Side-chain replacements in a nanobody against a Streptomyces MCpol domain-containing protein

The target was an MCpol domain-containing protein from Streptomyces, possibly a single domain of it. The site was a largely helical surface of hydrophobic and acidic residues, bordered by strands and loops.

Target sequence: MPFAIIDGDDIGNKVESFILANDVANFIESSRRINFELEGLATRMKELPGVSLVHAGGDSLLIEMEDEAVGLVVEVVNMEQKPGSLTFSAGIGSTLRRSFMALRMAKSSGKCRVVRFEEERE

Starting nanobody: ELQLVESGGGLVQAGGSLTVSCAASGFAFSDYSMGWSRQAPGKERELVAWINRRGMTWYEDTVKGRFTISRDNAKNTLYLQMNSLKPEDTAMYYCARQGKKNLGLEYWGQGTQVTVSG

Structure prediction before any mutation:
């Protein structure tokens, strides 16, 4: 069963900029907004057929899914993108390590996207 | 050549029913997950129903219980039966196939217009 790691984009940079500016109000507001969006995404993922939420923590989700559900997961992640606000990058792979490598590819390729680790077996 | 050709749209009174269909060619239809999306004027396209190669389905909340997606692998045809239609269901309906590379759904047809009056 493949895994997906879904991660909010640029969260650290946003939080750090408010901290460095001593902007407590915007730090709190940004943190609340990020938590709300991540909780919403986690709820939607748990409702998808063939998908299990393995872990939700910080600014990321780890899910496990049946092969047949991968396309649906990709489409739902894309429907949750809000450019100019909060976007998500995701990596999909047959193992946790491969899903992480795919996530790094998504982040390095411009973010706001889903990448699947390509397997050349068989 | 890969093709998806949507048909069956039309004008229907609110509360009515309509089935749209999608004829697929140029690929092994039974090996792919498929979906129906819709786009109303001035709005973004949204996925409303999805079905995988084994018949597992998903529906967007506003159509759940009213719409039924099905597939006929022998005829390479995807269906969307729409019941209890509402004016907000008015949109261009597009057939979609599971994409290979970016894993999202791909749209190859012109769509079929469904208009719900009253």
């Amino acid at each position: 069963m493949p895994f997906a790691i879904i991660d909010g984009d640029d969260i650290g940079n946003k939080v750090e900029s408010f901290i460095l500016a001593n902007d407590v109000a915007n730090f709190i507001e940004s943190s609340r907004r990020i938590n709300f969006e991540l909780e919403g995404l986690a709820t939607r993922m748990k409702e998808l057929p063939g998908v299990s939420l393995v872990h939700a923590g910080g600014d990321s989700l780890l899910i496990e899914m049946e092969d047949e559900a991968v396309g649906l997961v990709v489409e739902v992640v894309n429907m949750e993108q809000k450019p100019g606000s909060l976007t998500f990058s995701a990596g999909i792979g047959s193992t946790l390590r491969r899903s992480f490598m795919a996530l790094r590819m998504a982040k390095s390729s411009g973010k706001c996207r889903v990448v699947r680790f390509e397997e050349e077996r068989e | 050549e890969l093709q998806l050709v949507e048909s069956g749209g039309g004008l229907v009174q609110a509360g009515g029913s309509l089935t749209v269909s999608c004829a697929a060619s140029g690929f092994a239809f039974s090996d792919y997950s498929m979906g129906w999306s819709r786009q109303a004027p001035g709005k973004e396209r949204e996925l409303v129903a999805w079905i995988n190669r084994r018949g597992m389905t998903w529906y967007e909340d506003t159509v759940k219980g009213r719409f039924t997606i099905s597939r006929d692998n022998a005829k390479n045809t995807l269906y969307l039966q729409m019941n209890s239609l509402k004016p907000e269901d008015t949109a261009m309906y597009y057939c979609a196939r599971q994409g290979k590379k970016n894993l999202g759904l791909e749209y190859w047809g012109q769509g079929t217009q469904v208009t719900v009056s009253g």

All structures and binding outcomes here were computed rather than measured. Residues are numbered sequentially along each chain, not by an antibody scheme. Each step modified the best design so far, the incumbent, and was compared with it.

Step 1 was W50S/Y107H. Binder W50, in CDR2, lay against target E68, A69 and L72, while Y107 in CDR3 grazed target E75. Relative to the starting design, the pair sharply lowered predicted affinity. No reliable pose emerged. Loss of tryptophan packing was a plausible cause, although the replacements were not separated.

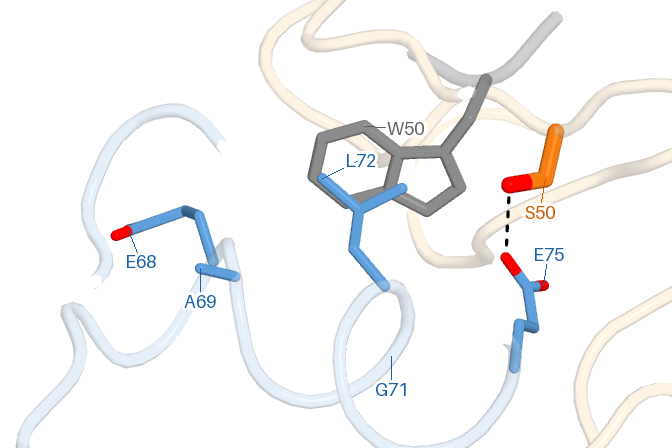
W50S near target E68, A69, G71, L72 and E75, with the old side chain gray, the new one orange and target residues blue. Only one of the repeated predictions is pictured each time, with dashes for its possible hydrogen bonds; only those that persist from model to model count as bonds in the text.

Step 2 was S33A/L103F. S33 in CDR1 skimmed target E68, and L103 in CDR3 rested on target V74 and R116. All told, the variant was predicted to bind more strongly and became the incumbent. A33 packed against target E68, while F103 met target V70 and formed a backbone-to-backbone hydrogen bond with G71. Binder W58 also gained target V76 and M79. Either replacement may have improved the seating.

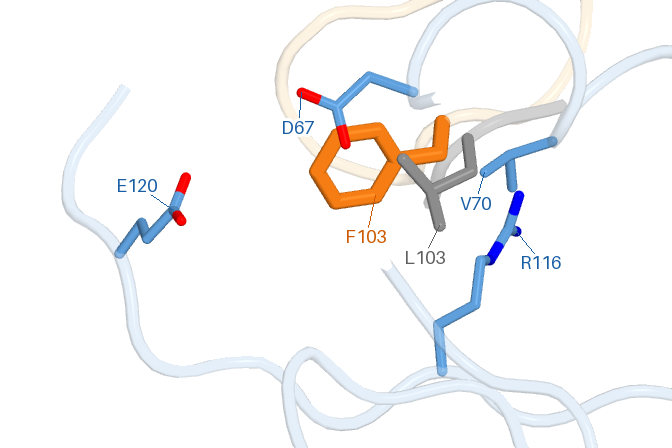
L103F with target D67, V70, R116 and E120, the old binder superposed on the new pose.

Step 3 was W58L/L105I. W58 in CDR2 covered target L48, P49, L72, V76 and M79, and L105 in CDR3 contacted target G71 and E75. Predicted binding of this mutant was greatly diminished. The complex could not be modelled confidently, possibly because leucine covered too little of the hydrophobic patch.

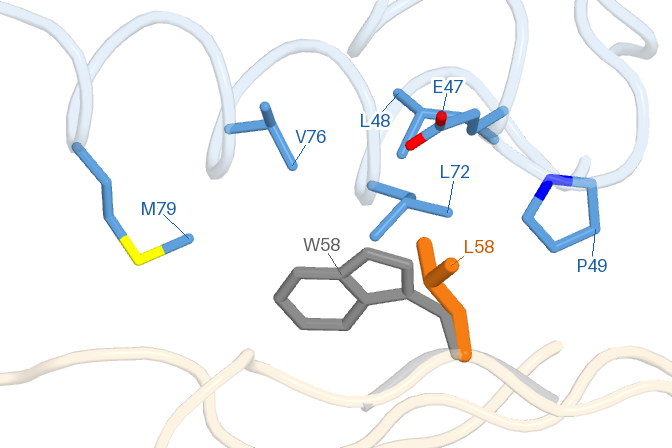
W58L superposed on the earlier pose, with target E47, L48, P49, L72, V76 and M79.

Step 4, W50Y, replaced the tryptophan lying on target P49, A69 and L72. The complex was expected to form far less readily. The pose was uncertain, suggesting that a smaller aromatic ring could not substitute for the indole.

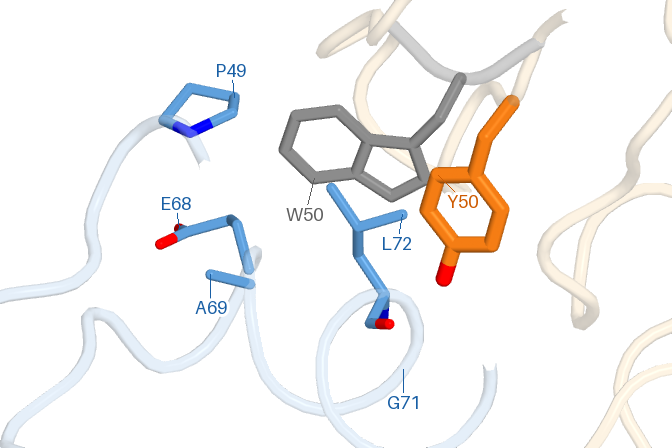
W50Y with target P49, E68, A69, G71 and L72.

Step 5, F103I, changed the CDR3 residue contacting target V70 and G71. The modelled interaction was strengthened, and I103 was carried forward. Isoleucine only brushed target V70, G71 and R116, and binder A33 lost its packing against target E68, so the contacts did not explain the gain.

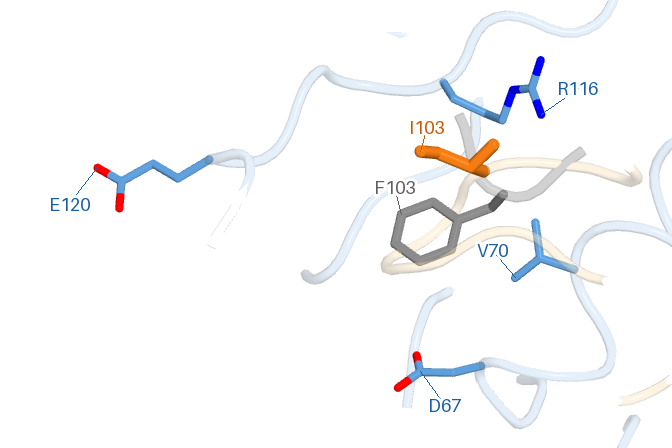
F103I with target D67, V70, R116 and E120.

Step 6 applied W58L alone, where tryptophan spanned target L48, P49, L72, V76 and M79. Against the incumbent, it greatly lowered predicted affinity. No dependable pose was found, suggesting that this patch needed a broad side chain as well as a hydrophobic one.

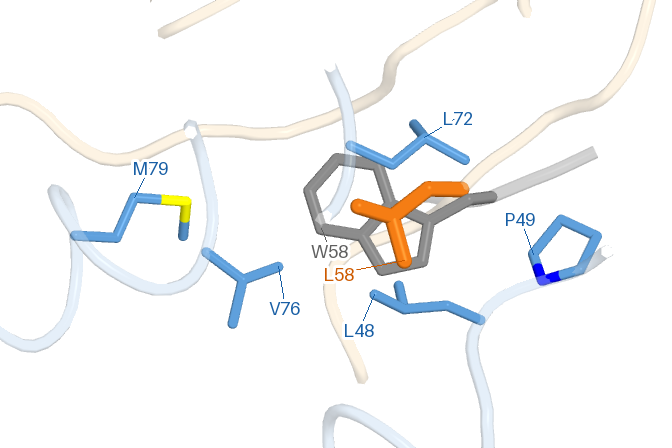
W58L with target L48, P49, L72, V76 and M79.

Step 7 was R54T/Q98N. R54 in CDR2 formed salt bridges with target E66 and E68, while Q98 in CDR3 touched target E68 and hydrogen-bonded to the G71 backbone. Overall, the variant was predicted to bind about as well, and the incumbent stayed. T54 made no persistent contact, and N98 only grazed target D67, E68 and G71. The R54 salt bridges therefore appeared dispensable.

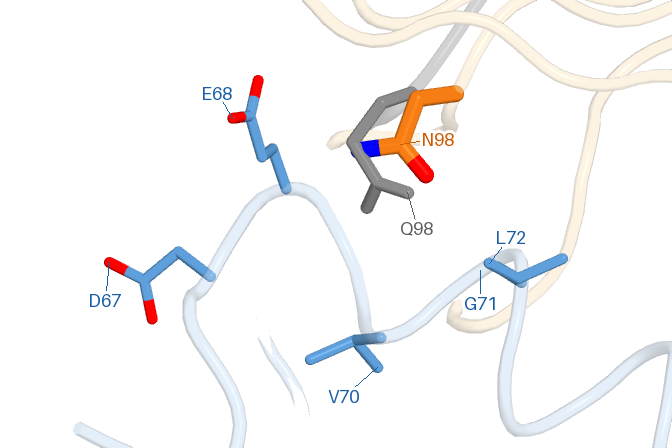
Q98N with target D67, E68, V70, G71 and L72.

Step 8, R54K/M56S, changed that same arginine and the CDR2 methionine resting on target P49. Computed binding was enhanced, and the mutant became the incumbent. K54 had no stable partner, while S56 still met target P49. Binder E60 gained target M79 and binder K101 gained target E119, although W58 left target P49. A small resettling of the interface may have helped, but neither replacement could be credited alone.

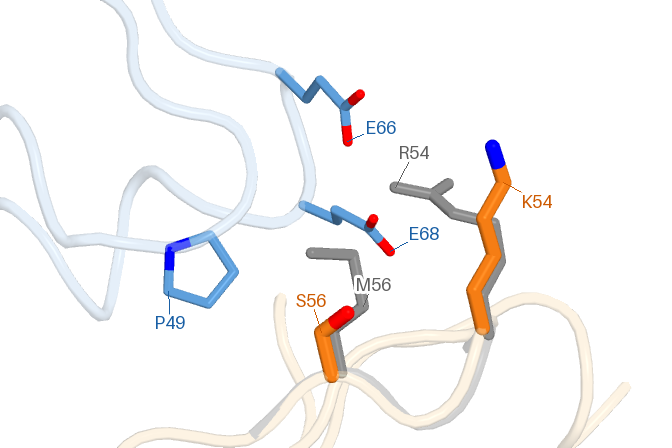
R54K/M56S with target P49, E66 and E68.

Step 9 was R53K/W58Y, both in CDR2. R53 held target E68 through packing, a salt bridge and a backbone hydrogen bond, and W58 covered target L48, L72, V76 and M79. The complex was predicted to form much less readily. K53 lost the salt bridge, and Y58 reached target R44 and P49 but gave up M79. Either loss could have contributed.

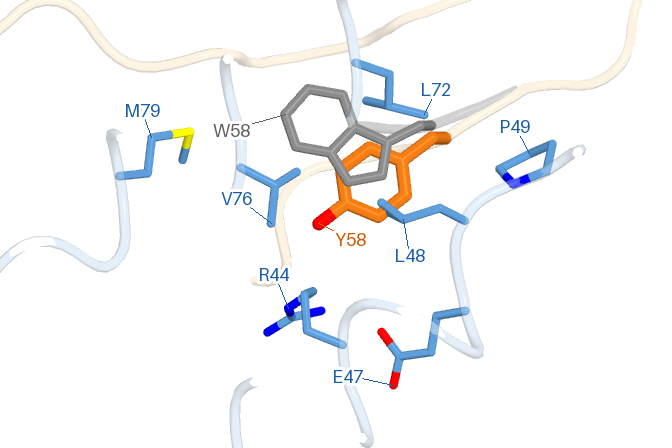
W58Y with target R44, E47, L48, P49, L72, V76 and M79.

Step 10, G104M, added a side chain where CDR3 lightly touched target G71 and R116. The predicted interaction was weakened. M104 scarcely reached target V74, and binder K101 and N102 lost their packing and hydrogen bond, respectively, with target E119. Glycine may have permitted a loop shape that bulkier residues disturbed.

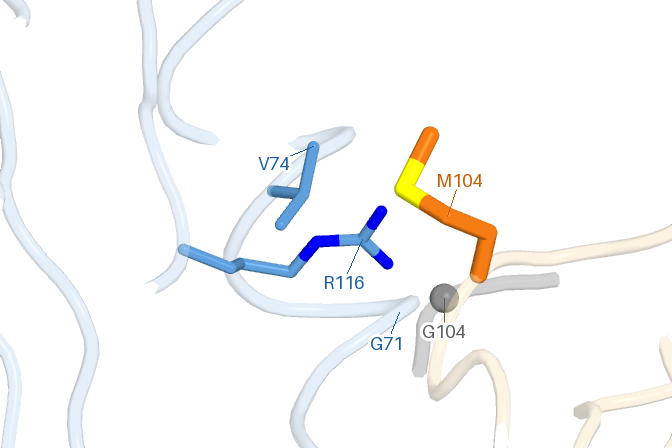
G104M with target G71, V74 and R116.

Step 11, R53Y/W58I, replaced the arginine paired with target E68 and the tryptophan on the hydrophobic patch. Predicted affinity fell far below the incumbent's. No trustworthy pose remained, perhaps reflecting the loss of charge, indole surface or both.

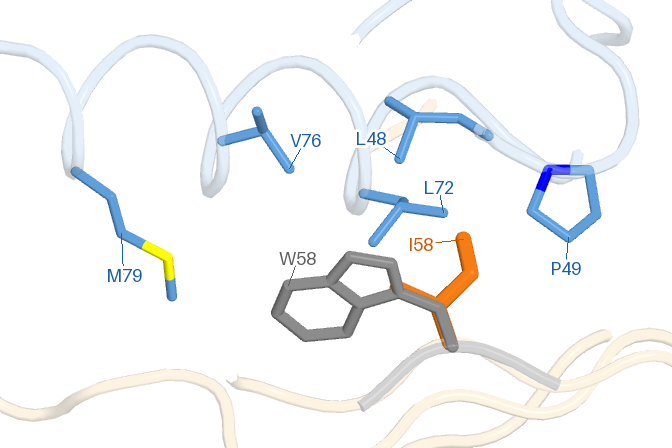
W58I superposed on the earlier pose, with target L48, P49, L72, V76 and M79.

Step 12, N52R, altered a CDR2 residue packed against target E68. The variant was predicted to bind much more weakly. It could not be placed reliably. Despite its complementary charge, arginine was probably too large for this position.

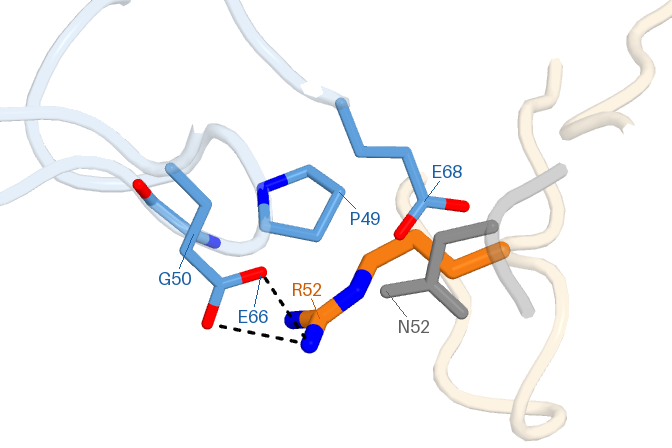
N52R with target P49, G50, E66 and E68.

Step 13, Q98S, shortened the side chain reaching target E68 and the G71 backbone. Modelled binding was diminished. S98 made no lasting contact, and the salt bridge from binder D61 to target R44 disappeared. Serine may have been too short, though the tolerance of asparagine alongside R54T suggested that glutamine's full reach was not essential.

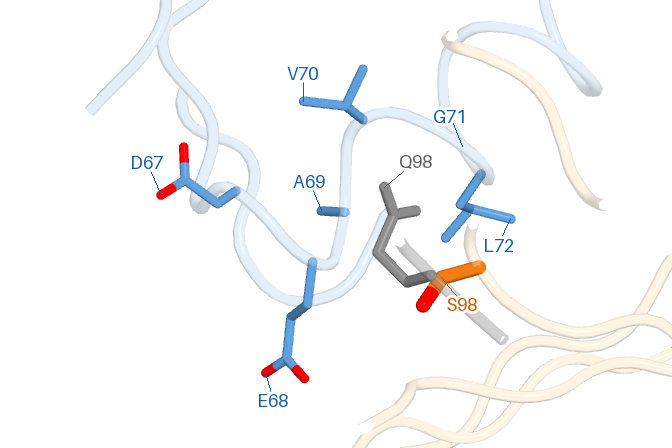
Q98S with target D67, E68, A69, V70, G71 and L72.

Step 14 was W50Y/Q98E. W50 sat on target P49, A69 and L72, and Q98 engaged target E68 and G71. The complex was expected to form far less readily. Its geometry was unresolved. Glutamate might have been repelled by target E68, but W50Y alone had already produced a large predicted loss.

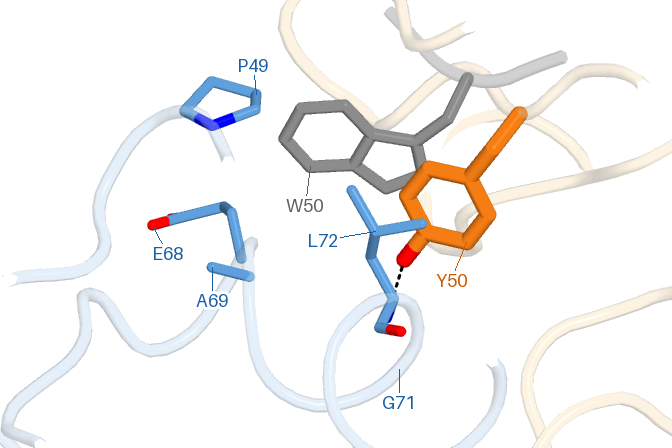
W50Y beside target P49, E68, A69, G71 and L72.

Step 15 applied W50Y alone to the current incumbent, again over target P49, A69 and L72. The computed interaction was greatly weakened. The pose shifted, with Y50 contacting target G71 and L72 and hydrogen-bonding to the L72 backbone, while binder R53 lost its backbone hydrogen bond to target E68. Tryptophan therefore seemed to help position the binder.

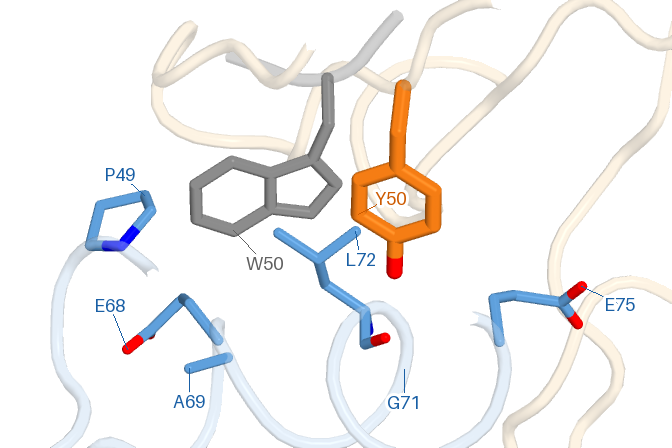
W50Y with target P49, E68, A69, G71, L72 and E75.

Step 16 isolated W58Y, at the position covering target L48, L72, V76 and M79. It lowered predicted affinity far below baseline. Y58 hydrogen-bonded to target R44 but lost M79, and the new polar contact apparently did not compensate for the indole's packing.

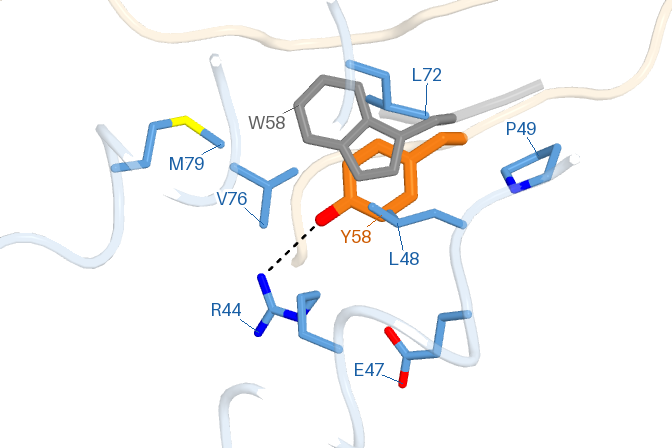
W58Y beside target R44, E47, L48, P49, L72, V76 and M79.

Step 17 was I103F/G104Q in CDR3. I103 leaned on target R121, and G104 skimmed target G71 and R116. All told, the variant was predicted to bind far more weakly. F103 contacted target D67, V70 and G71, but Q104 found no steady partner, and binder Q98 lost its hydrogen bond to target G71. Either replacement may have distorted the loop.

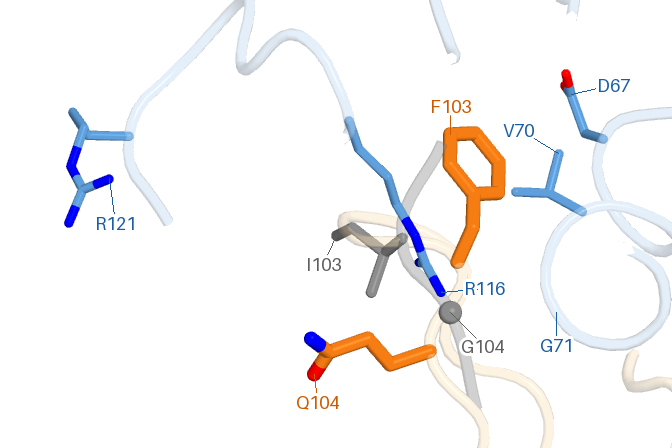
I103F/G104Q with target D67, V70, G71, R116 and R121.

The best design came from step 8 and carried S33A/R54K/M56S/L103I. Its predicted binding was far better than that of the start, and its interface was modelled with confidence.

Final sequence: ELQLVESGGGLVQAGGSLTVSCAASGFAFSDYAMGWSRQAPGKERELVAWINRKGSTWYEDTVKGRFTISRDNAKNTLYLQMNSLKPEDTAMYYCARQGKKNIGLEYWGQGTQVTVSG

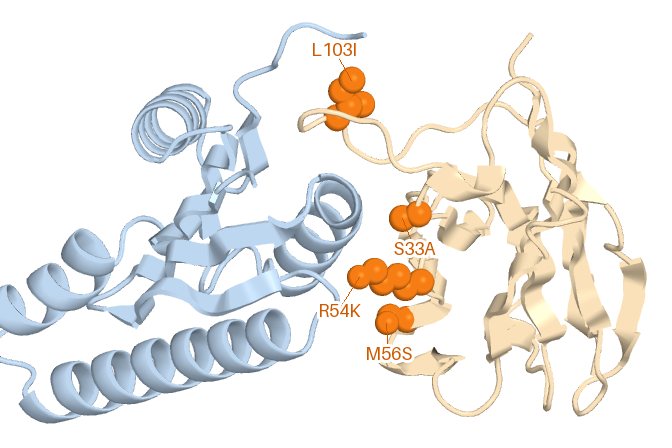
The final complex, with the target pale blue, the binder pale orange and side chains differing from the start as orange spheres.

The predictions favored tryptophan at binder position 50, over target P49, A69 and L72, and at position 58, over target L48, L72, V76 and M79. Around target E68, they favored a compact N52, an amide at 98 and retention of R53, although R53 was never changed alone. In CDR3, they preferred isoleucine to phenylalanine at 103 and glycine at 104, with K100, K101 and N102 reaching the target's acidic tail. Binder A33, K54 and S56 were supported only as parts of paired replacements. The changes to avoid, on these predictions, were smaller residues at either tryptophan, even tyrosine, along with arginine at 52, serine at 98 and bulk at 104.